Student: The target is a 4-oxalocrotonate tautomerase-like domain-containing protein from Actinomycetes.

Its sequence is: MPSIAISIAKGRTPQQIRNLIDAVHKAAVDTVDAVDENVVIVVSEIEHEHYSRGNLTIKESRAGLSNTAETASSK

The starting minibinder is: SPNSLDMEFRVRFQMGDPVREARLLLRVLEAIRNDPDVSPAQRVHIQAAIDYVKREGLSEVNVDDVPVHQ

A model of the two together, with the target as the first chain:
């Protein structure tokens, strides 16, 4: 019984998430001959403030990438 | 706008058969790579994850942790 867990940052539309689930489901059925009702897919959307890398959240990193020219604030 | 930094996801399979789990992970990554909603930059990251999973024989991956320039 395939059990597939996906963690992905928020920012995709509901349709994009639905398409992801459909693609993963088809891959499971085709690859391991899984019965449709035996394929479990869990998509966990991570808040941009709840995931960090190098002590910067996704939100902070994207703000920095969007404003890379603002490294020298007057503070 | 979704770029490589938007690909913070892990794909895990739990089937009790590591060979089938690794094969399924590769097929899932390939299906996502072929999705028309995936940008060229994201496709490069997904391809790097495919190569990494093949090399290491993995049943899970965080695509953002895979170096693109390997």
């Amino acid at each position: 019984m395939p059990s597939i867990a996906i963690s992905i940052a928020k920012g995709r539309t509901p349709q994009q998430i639905r398409n992801l689930i459909d693609a993963v489901h088809k891959a499971a059925v085709d690859t391991v001959d899984a019965v449709d009702e035996n394929v479990v897919i869990v998509v966990s959307e991570i808040e941009h403030e709840h995931y960090s890398r190098g002590n910067l959240t996704i939100k902070e990193s994207r703000a920095g990438l969007s404003n890379t020219a603002e490294t020298a604030s007057s503070k | 706008s979704p770029n490589s930094l938007d690909m913070e996801f892990r794909v895990r399979f739990q089937m009790g058969d590591p060979v089938r789990e690794a094969r399924l992970l590769l097929r899932v990554l390939e299906a996502i790579r072929n999705d028309p909603d995936v940008s060229p930059a994201q496709r490069v990251h997904i391809q790097a994850a495919i190569d990494y999973v093949k090399r290491e024989g993995l049943s899970e991956v965080n695509v953002d942790d895979v170096p693109v320039h390997q």

Tutor: All the structures and binding effects discussed here are computed predictions, not measurements.

Student: What does the first step, E8R in a binder loop, do?

Tutor: Predicted binding is improved. The binder's Glu8 only grazes the target's Ser7 and Ile8, whereas Arg8 makes a backbone-to-backbone hydrogen bond with Ser7. That bond uses no side-chain atoms, so arginine may help indirectly, by changing how the loop lies. This variant becomes the template, the best design so far, on which the next replacement is made.

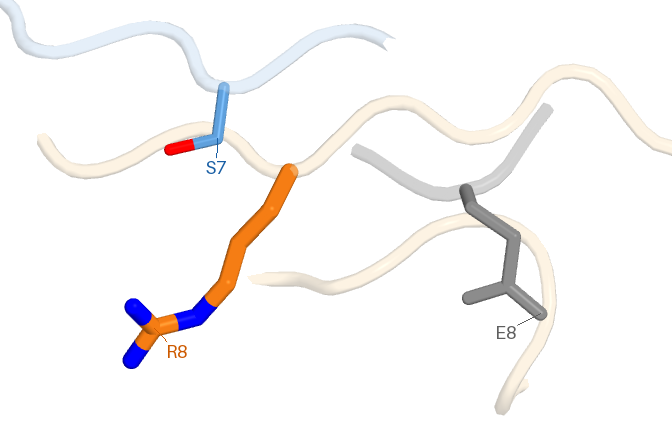
E8R near target Ser7, with the old binder laid onto the new pose; the old side chain is gray, the new one orange and the target's residues blue. Here and below, any dashes link polar atoms that lie close in one sampled model; only those that persist from model to model count as bonds in the text.

Student: What about F9I, next along the loop?

Tutor: It improves predicted binding and joins the template. Both phenylalanine and isoleucine rest against the target's Ile6, but contacts appear elsewhere: binder Leu24 meets target Pro2, and binder Ala31 meets target Ala23. The smaller hydrophobic side chain may let the binder's helix settle more snugly.

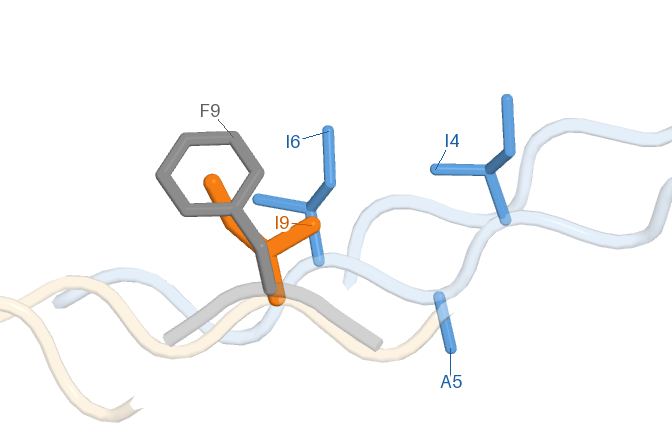
F9I beside target Ile4, Ala5 and Ile6.

Student: And V11D, in the binder's first strand?

Tutor: Predicted binding is greatly reduced, so Val11 stays. Valine packs against Ile4 in a target strand, while the aspartate variant cannot be placed reliably on the target. A likely reason is the cost of taking a charged group out of water and pressing it against a nonpolar surface.

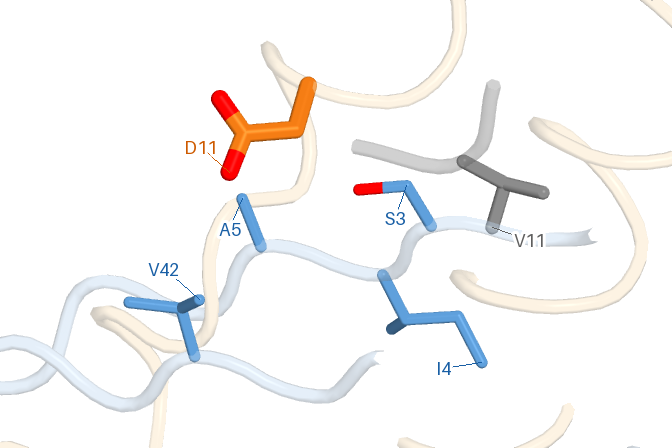
V11D laid onto the earlier design's pose, with target Ser3, Ile4, Ala5 and Val42.

Student: Back in the loop, how does M7T fare?

Tutor: There is a large reduction in predicted binding. The binder's Met7 lies against the target's Ile8, but threonine only brushes Ser7 and Ile8. Binder Leu5 also loses its backbone hydrogen bond to target Arg12, and binder Ile32 leaves target Leu20. Threonine is probably too short and polar to stand in for methionine, which is kept.

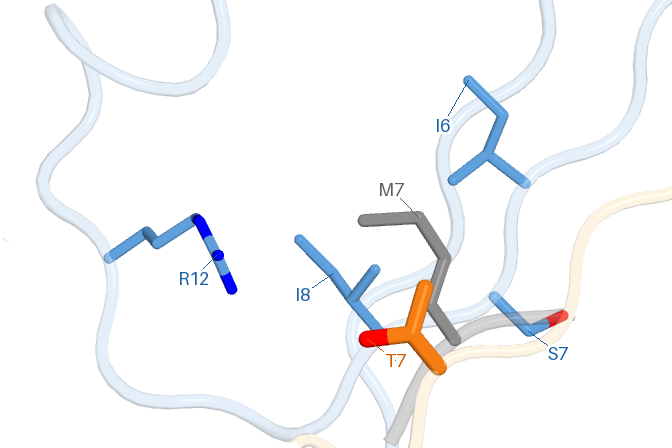
M7T with target Ile6, Ser7, Ile8 and Arg12.

Student: What happens with N62Q, in the second strand?

Tutor: Predicted binding is essentially unchanged. Either amide side chain forms a hydrogen bond with the target's Tyr51, so the extra length seems to matter little. Binder Leu24 loses touch with target Pro2 at no evident cost. The template keeps Asn62.

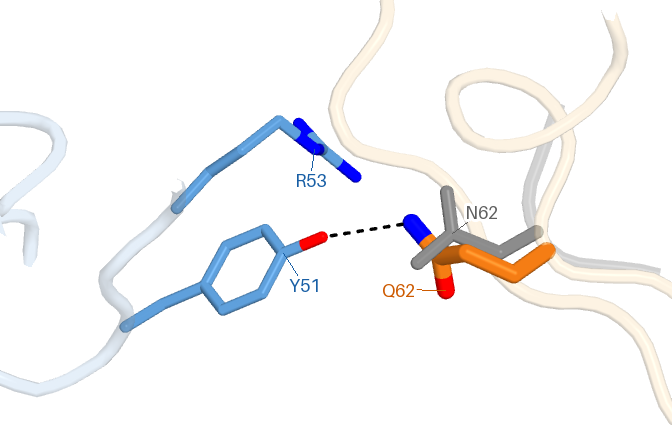
N62Q near target Tyr51 and Arg53.

Student: And R10S, in the first strand?

Tutor: This leaves predicted binding about the same, and Arg10 remains. Serine preserves the backbone hydrogen bond to the target's Ala5, although the bond from binder Leu5 to target Arg12 drops out. Position 10 appears to contribute mainly through its backbone.

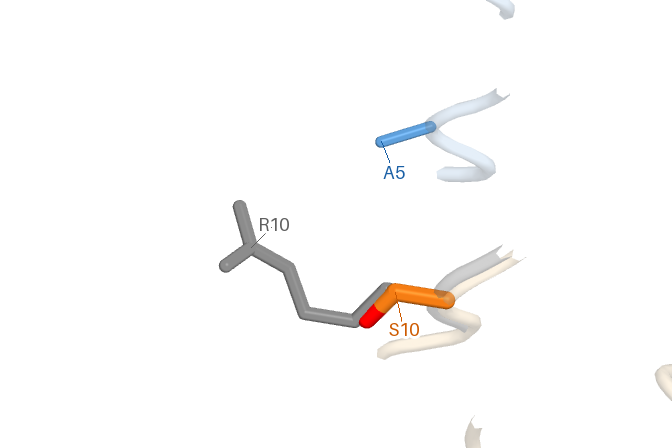
R10S opposite target Ala5.

Student: What does R10P do at the same position?

Tutor: It sharply reduces predicted binding and is set aside. The contacts do not explain this well: proline keeps a backbone bond with target Ala5 and packs against it too. Binder Arg20 and Asp37 gain packing with target Val32 and Gln16, respectively, while binder Leu24 leaves target Pro2. Proline's ring restricts the backbone and removes its amide hydrogen, so it may strain a strand that accepts arginine or serine.

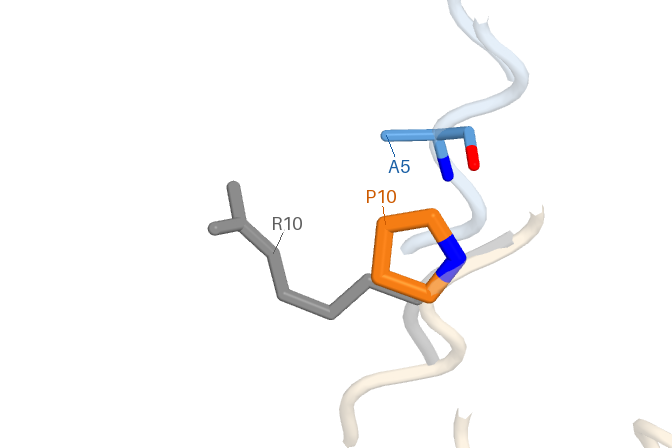
R10P opposite target Ala5.

Student: And R10W?

Tutor: Predicted binding is again greatly reduced, so Arg10 stays. Tryptophan retains the backbone bond and leans on the target's Ala5 and Ser7, and binder Asp37 gains packing with target Gln16. However, binder Leu5 loses its bond to target Arg12, and binder Leu24 parts from target Pro2. Each loss is tolerated in another variant, so the trouble may be the rigid, bulky ring, where flexible arginine and small serine both fit.

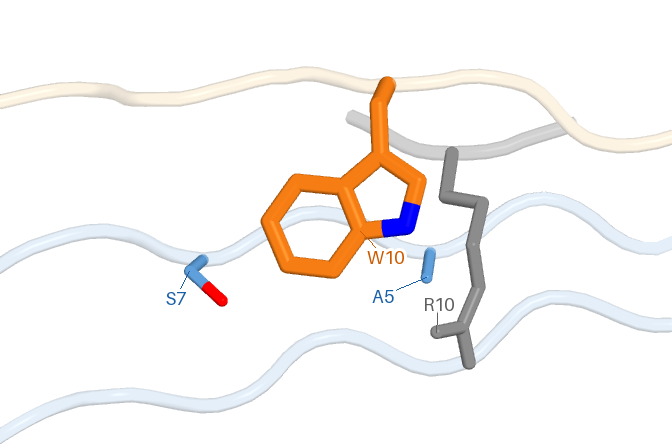
R10W with target Ala5 and Ser7.

Student: Moving to the binder's first helix, what about A31F?

Tutor: Predicted binding is reduced. Alanine sits against the target's Ala23, and phenylalanine reaches Ala27 as well, while binder Leu24 trades target Pro2 for Ala27. Helices can approach closely where alanines face each other, and a large ring may disturb that fit. Ala31 is retained.

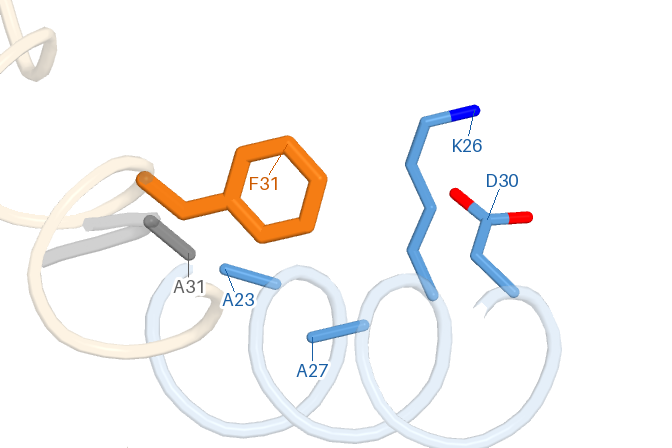
A31F facing target Ala23, Lys26, Ala27 and Asp30.

Student: How does L5Q, in the loop near the binder's N-terminus, turn out?

Tutor: The replacement reduces predicted binding, so Leu5 stays. Its backbone hydrogen bond to the target's Arg12 disappears, and glutamine finds no lasting partner. Binder Asp6 also loses its packing with target Ala9 and its salt bridge to target Arg62, suggesting that the loop is unsettled. In the helix, binder Arg20 gains target Val32 and binder Leu24 moves from target Pro2 to Ala27, without making up the difference.

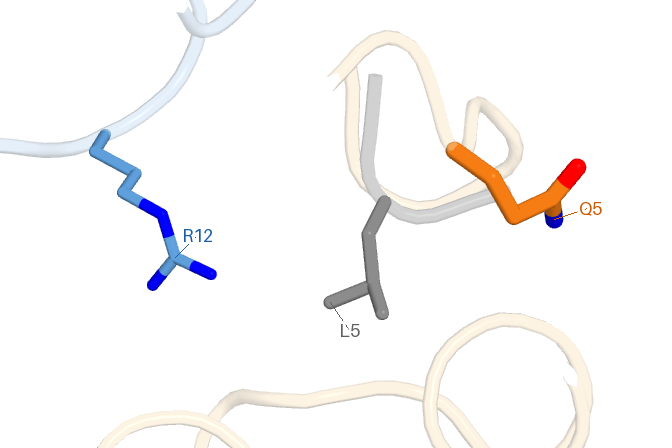
L5Q near target Arg12.

Student: What about D37T, in the loop after that helix?

Tutor: Predicted binding is practically unchanged. The binder's Asp37 forms a hydrogen bond with the target's Gln16, which threonine hardly reaches. Such a bond may be worth little when water can satisfy the same groups. The template keeps Asp37.

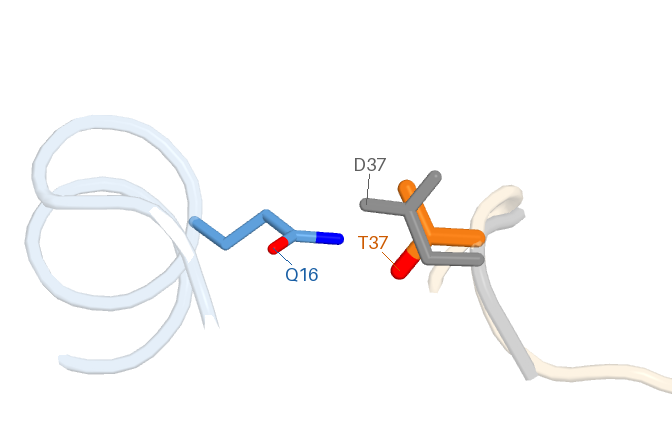
D37T beside target Gln16.

Student: And D35M, close by?

Tutor: Here predicted binding is improved. The binder's Asp35 has no consistent contact, whereas methionine lies across Asn19, Leu20 and Ala23 of the target's helix. Binder Ile32 also picks up target Val24. A flexible, nonpolar side chain plausibly extends the hydrophobic interface in a way aspartate cannot. Met35 enters the template.

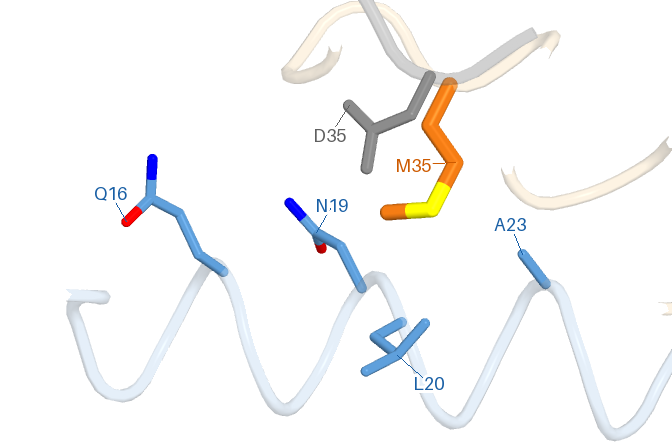
D35M with target Gln16, Asn19, Leu20 and Ala23.

Student: What comes of R23S, in the first helix?

Tutor: It makes no appreciable difference to predicted binding. The binder's Arg23 rests on the target's Thr31 and serine only skims it, so this contact seems dispensable. Arg23 stays.

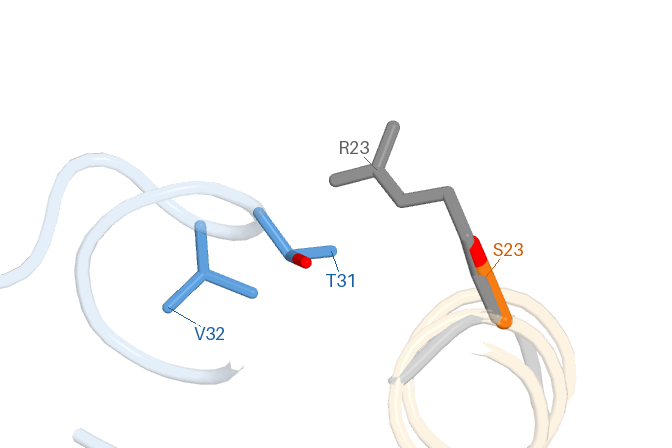
R23S near target Thr31 and Val32.

Student: And V28Y, further along that helix?

Tutor: Predicted binding is reduced. Valine touches the target's Val24, while tyrosine spreads over Ile4, Val24, Ala27 and Ala28. Binder Met7, Ile9 and Phe13 gain contacts with target Ile6, Ile4 and Met1, respectively, but binder Val11 and Leu24 both lose Ile4, and binder Arg23 loses target Thr31. The ring seems to win its contacts by displacing well-fitted neighbours. Val28 is kept.

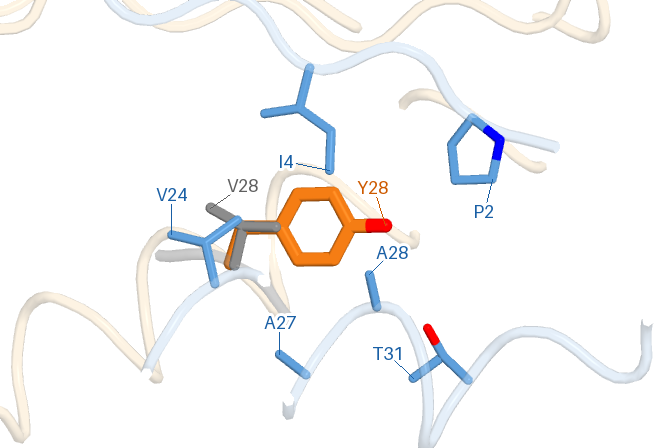
V28Y among target Pro2, Ile4, Val24, Ala27, Ala28 and Thr31.

Student: What does F13V do in the first strand?

Tutor: This step improves predicted binding, and Val13 is carried forward. In the template, Phe13 contacts the target's Pro2 and Val32; valine packs against Ile4 instead, and the binder shifts on the target. Binder Met7 takes over backbone bonding to target Ala9 from binder Asp6, which also stops packing there. Binder Arg8 now lies against target Ala9 and Tyr51, and binder Leu5 gives up its bond to target Arg12. Valine suits strands, and its smaller size may permit a better alignment along the target's strand.

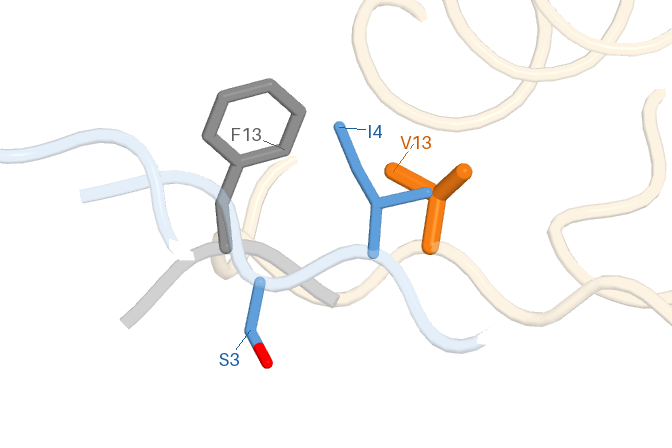
F13V with target Ser3 and Ile4, the old binder laid onto the new pose.

Student: How about R20D, a charge reversal in the first helix?

Tutor: Predicted binding is roughly unchanged. Arginine both touches the target's Val32 and donates a hydrogen bond to its backbone; aspartate keeps only the packing. Binder Asp64 also loses its hydrogen bond to target Tyr51. Neither bond appears decisive, and Arg20 remains.

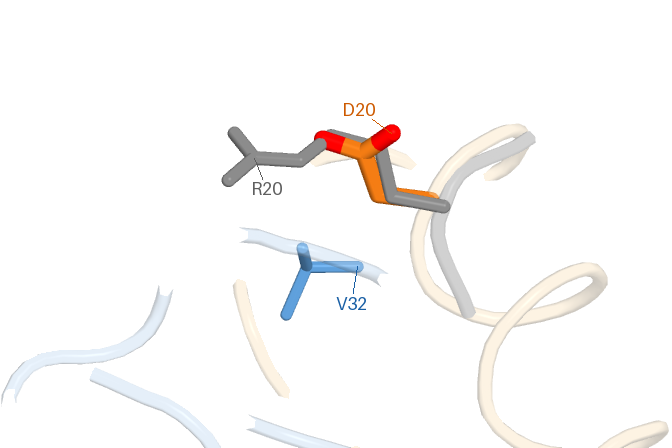
R20D beside target Val32.

Student: And D65K, a reversal in the loop near the C-terminus?

Tutor: That reduces predicted binding, so Asp65 stays. It forms a salt bridge with the target's Arg53, whereas lysine, positive like arginine, makes no stable contact. Binder Asp64 pairs with Arg53 instead, but binder Met7 loses its hold on target Ile8 and Ala9, and binder Arg8 leaves Ala9 too. The cost may therefore include disturbed packing as well as charge repulsion.

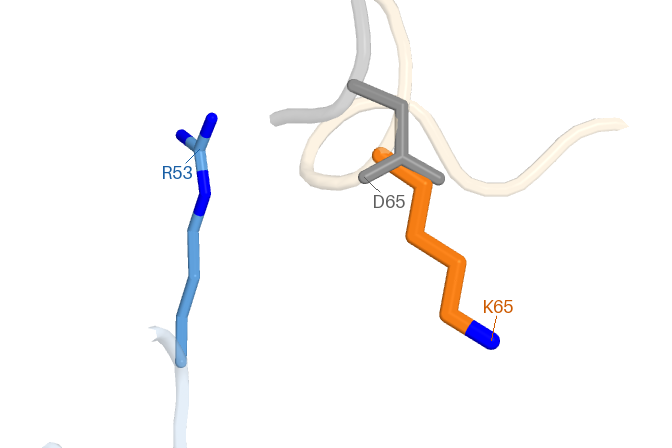
D65K near target Arg53.

Student: Which design ranks best overall?

Tutor: The one carrying E8R+F9I+F13V+D35M. Its predicted binding is greatly improved over the start, and its interface is modelled with confidence.

Its sequence is: SPNSLDMRIRVRVQMGDPVREARLLLRVLEAIRNMPDVSPAQRVHIQAAIDYVKREGLSEVNVDDVPVHQ

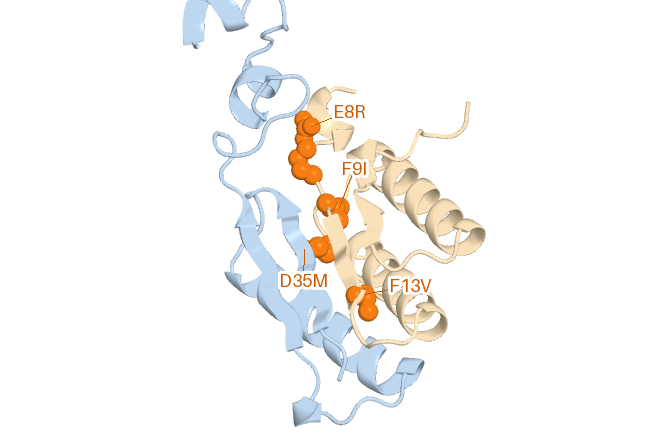
The whole final complex, with the target pale blue, the binder pale orange and the side chains that differ from the start as orange spheres.

Student: So what does this target want from a binder?

Tutor: The predictions favor a strand paired with the target's own. In the best design, the backbones of binder Met7, Arg10, Arg12 and Gln14 bond to target Ala9, Ser7, Ala5 and Ser3, respectively. Alternating hydrophobic side chains accompany them: a long Met7 and a compact Ile9 on target Ile8, Val11 on target Ile6, and Val13 on target Ile4. Arginine is preferred to glutamate at binder position 8.

They also favor nonpolar cover for the target's helix from Leu20 to Val32, supplied by binder Leu24, Val28, Ile32 and Met35, and acidic residues at binder positions 6 and 65 to meet target Arg62 and Arg53. Binder positions 20, 23, 37 and 62 tolerate the replacements tried.

On the binder, the predictions argue against aspartate at 11, threonine at 7, glutamine at 5, lysine at 65, proline or tryptophan at 10, and large rings at 28 or 31. A side chain that fits its space tends to do better than one that simply touches more of the target.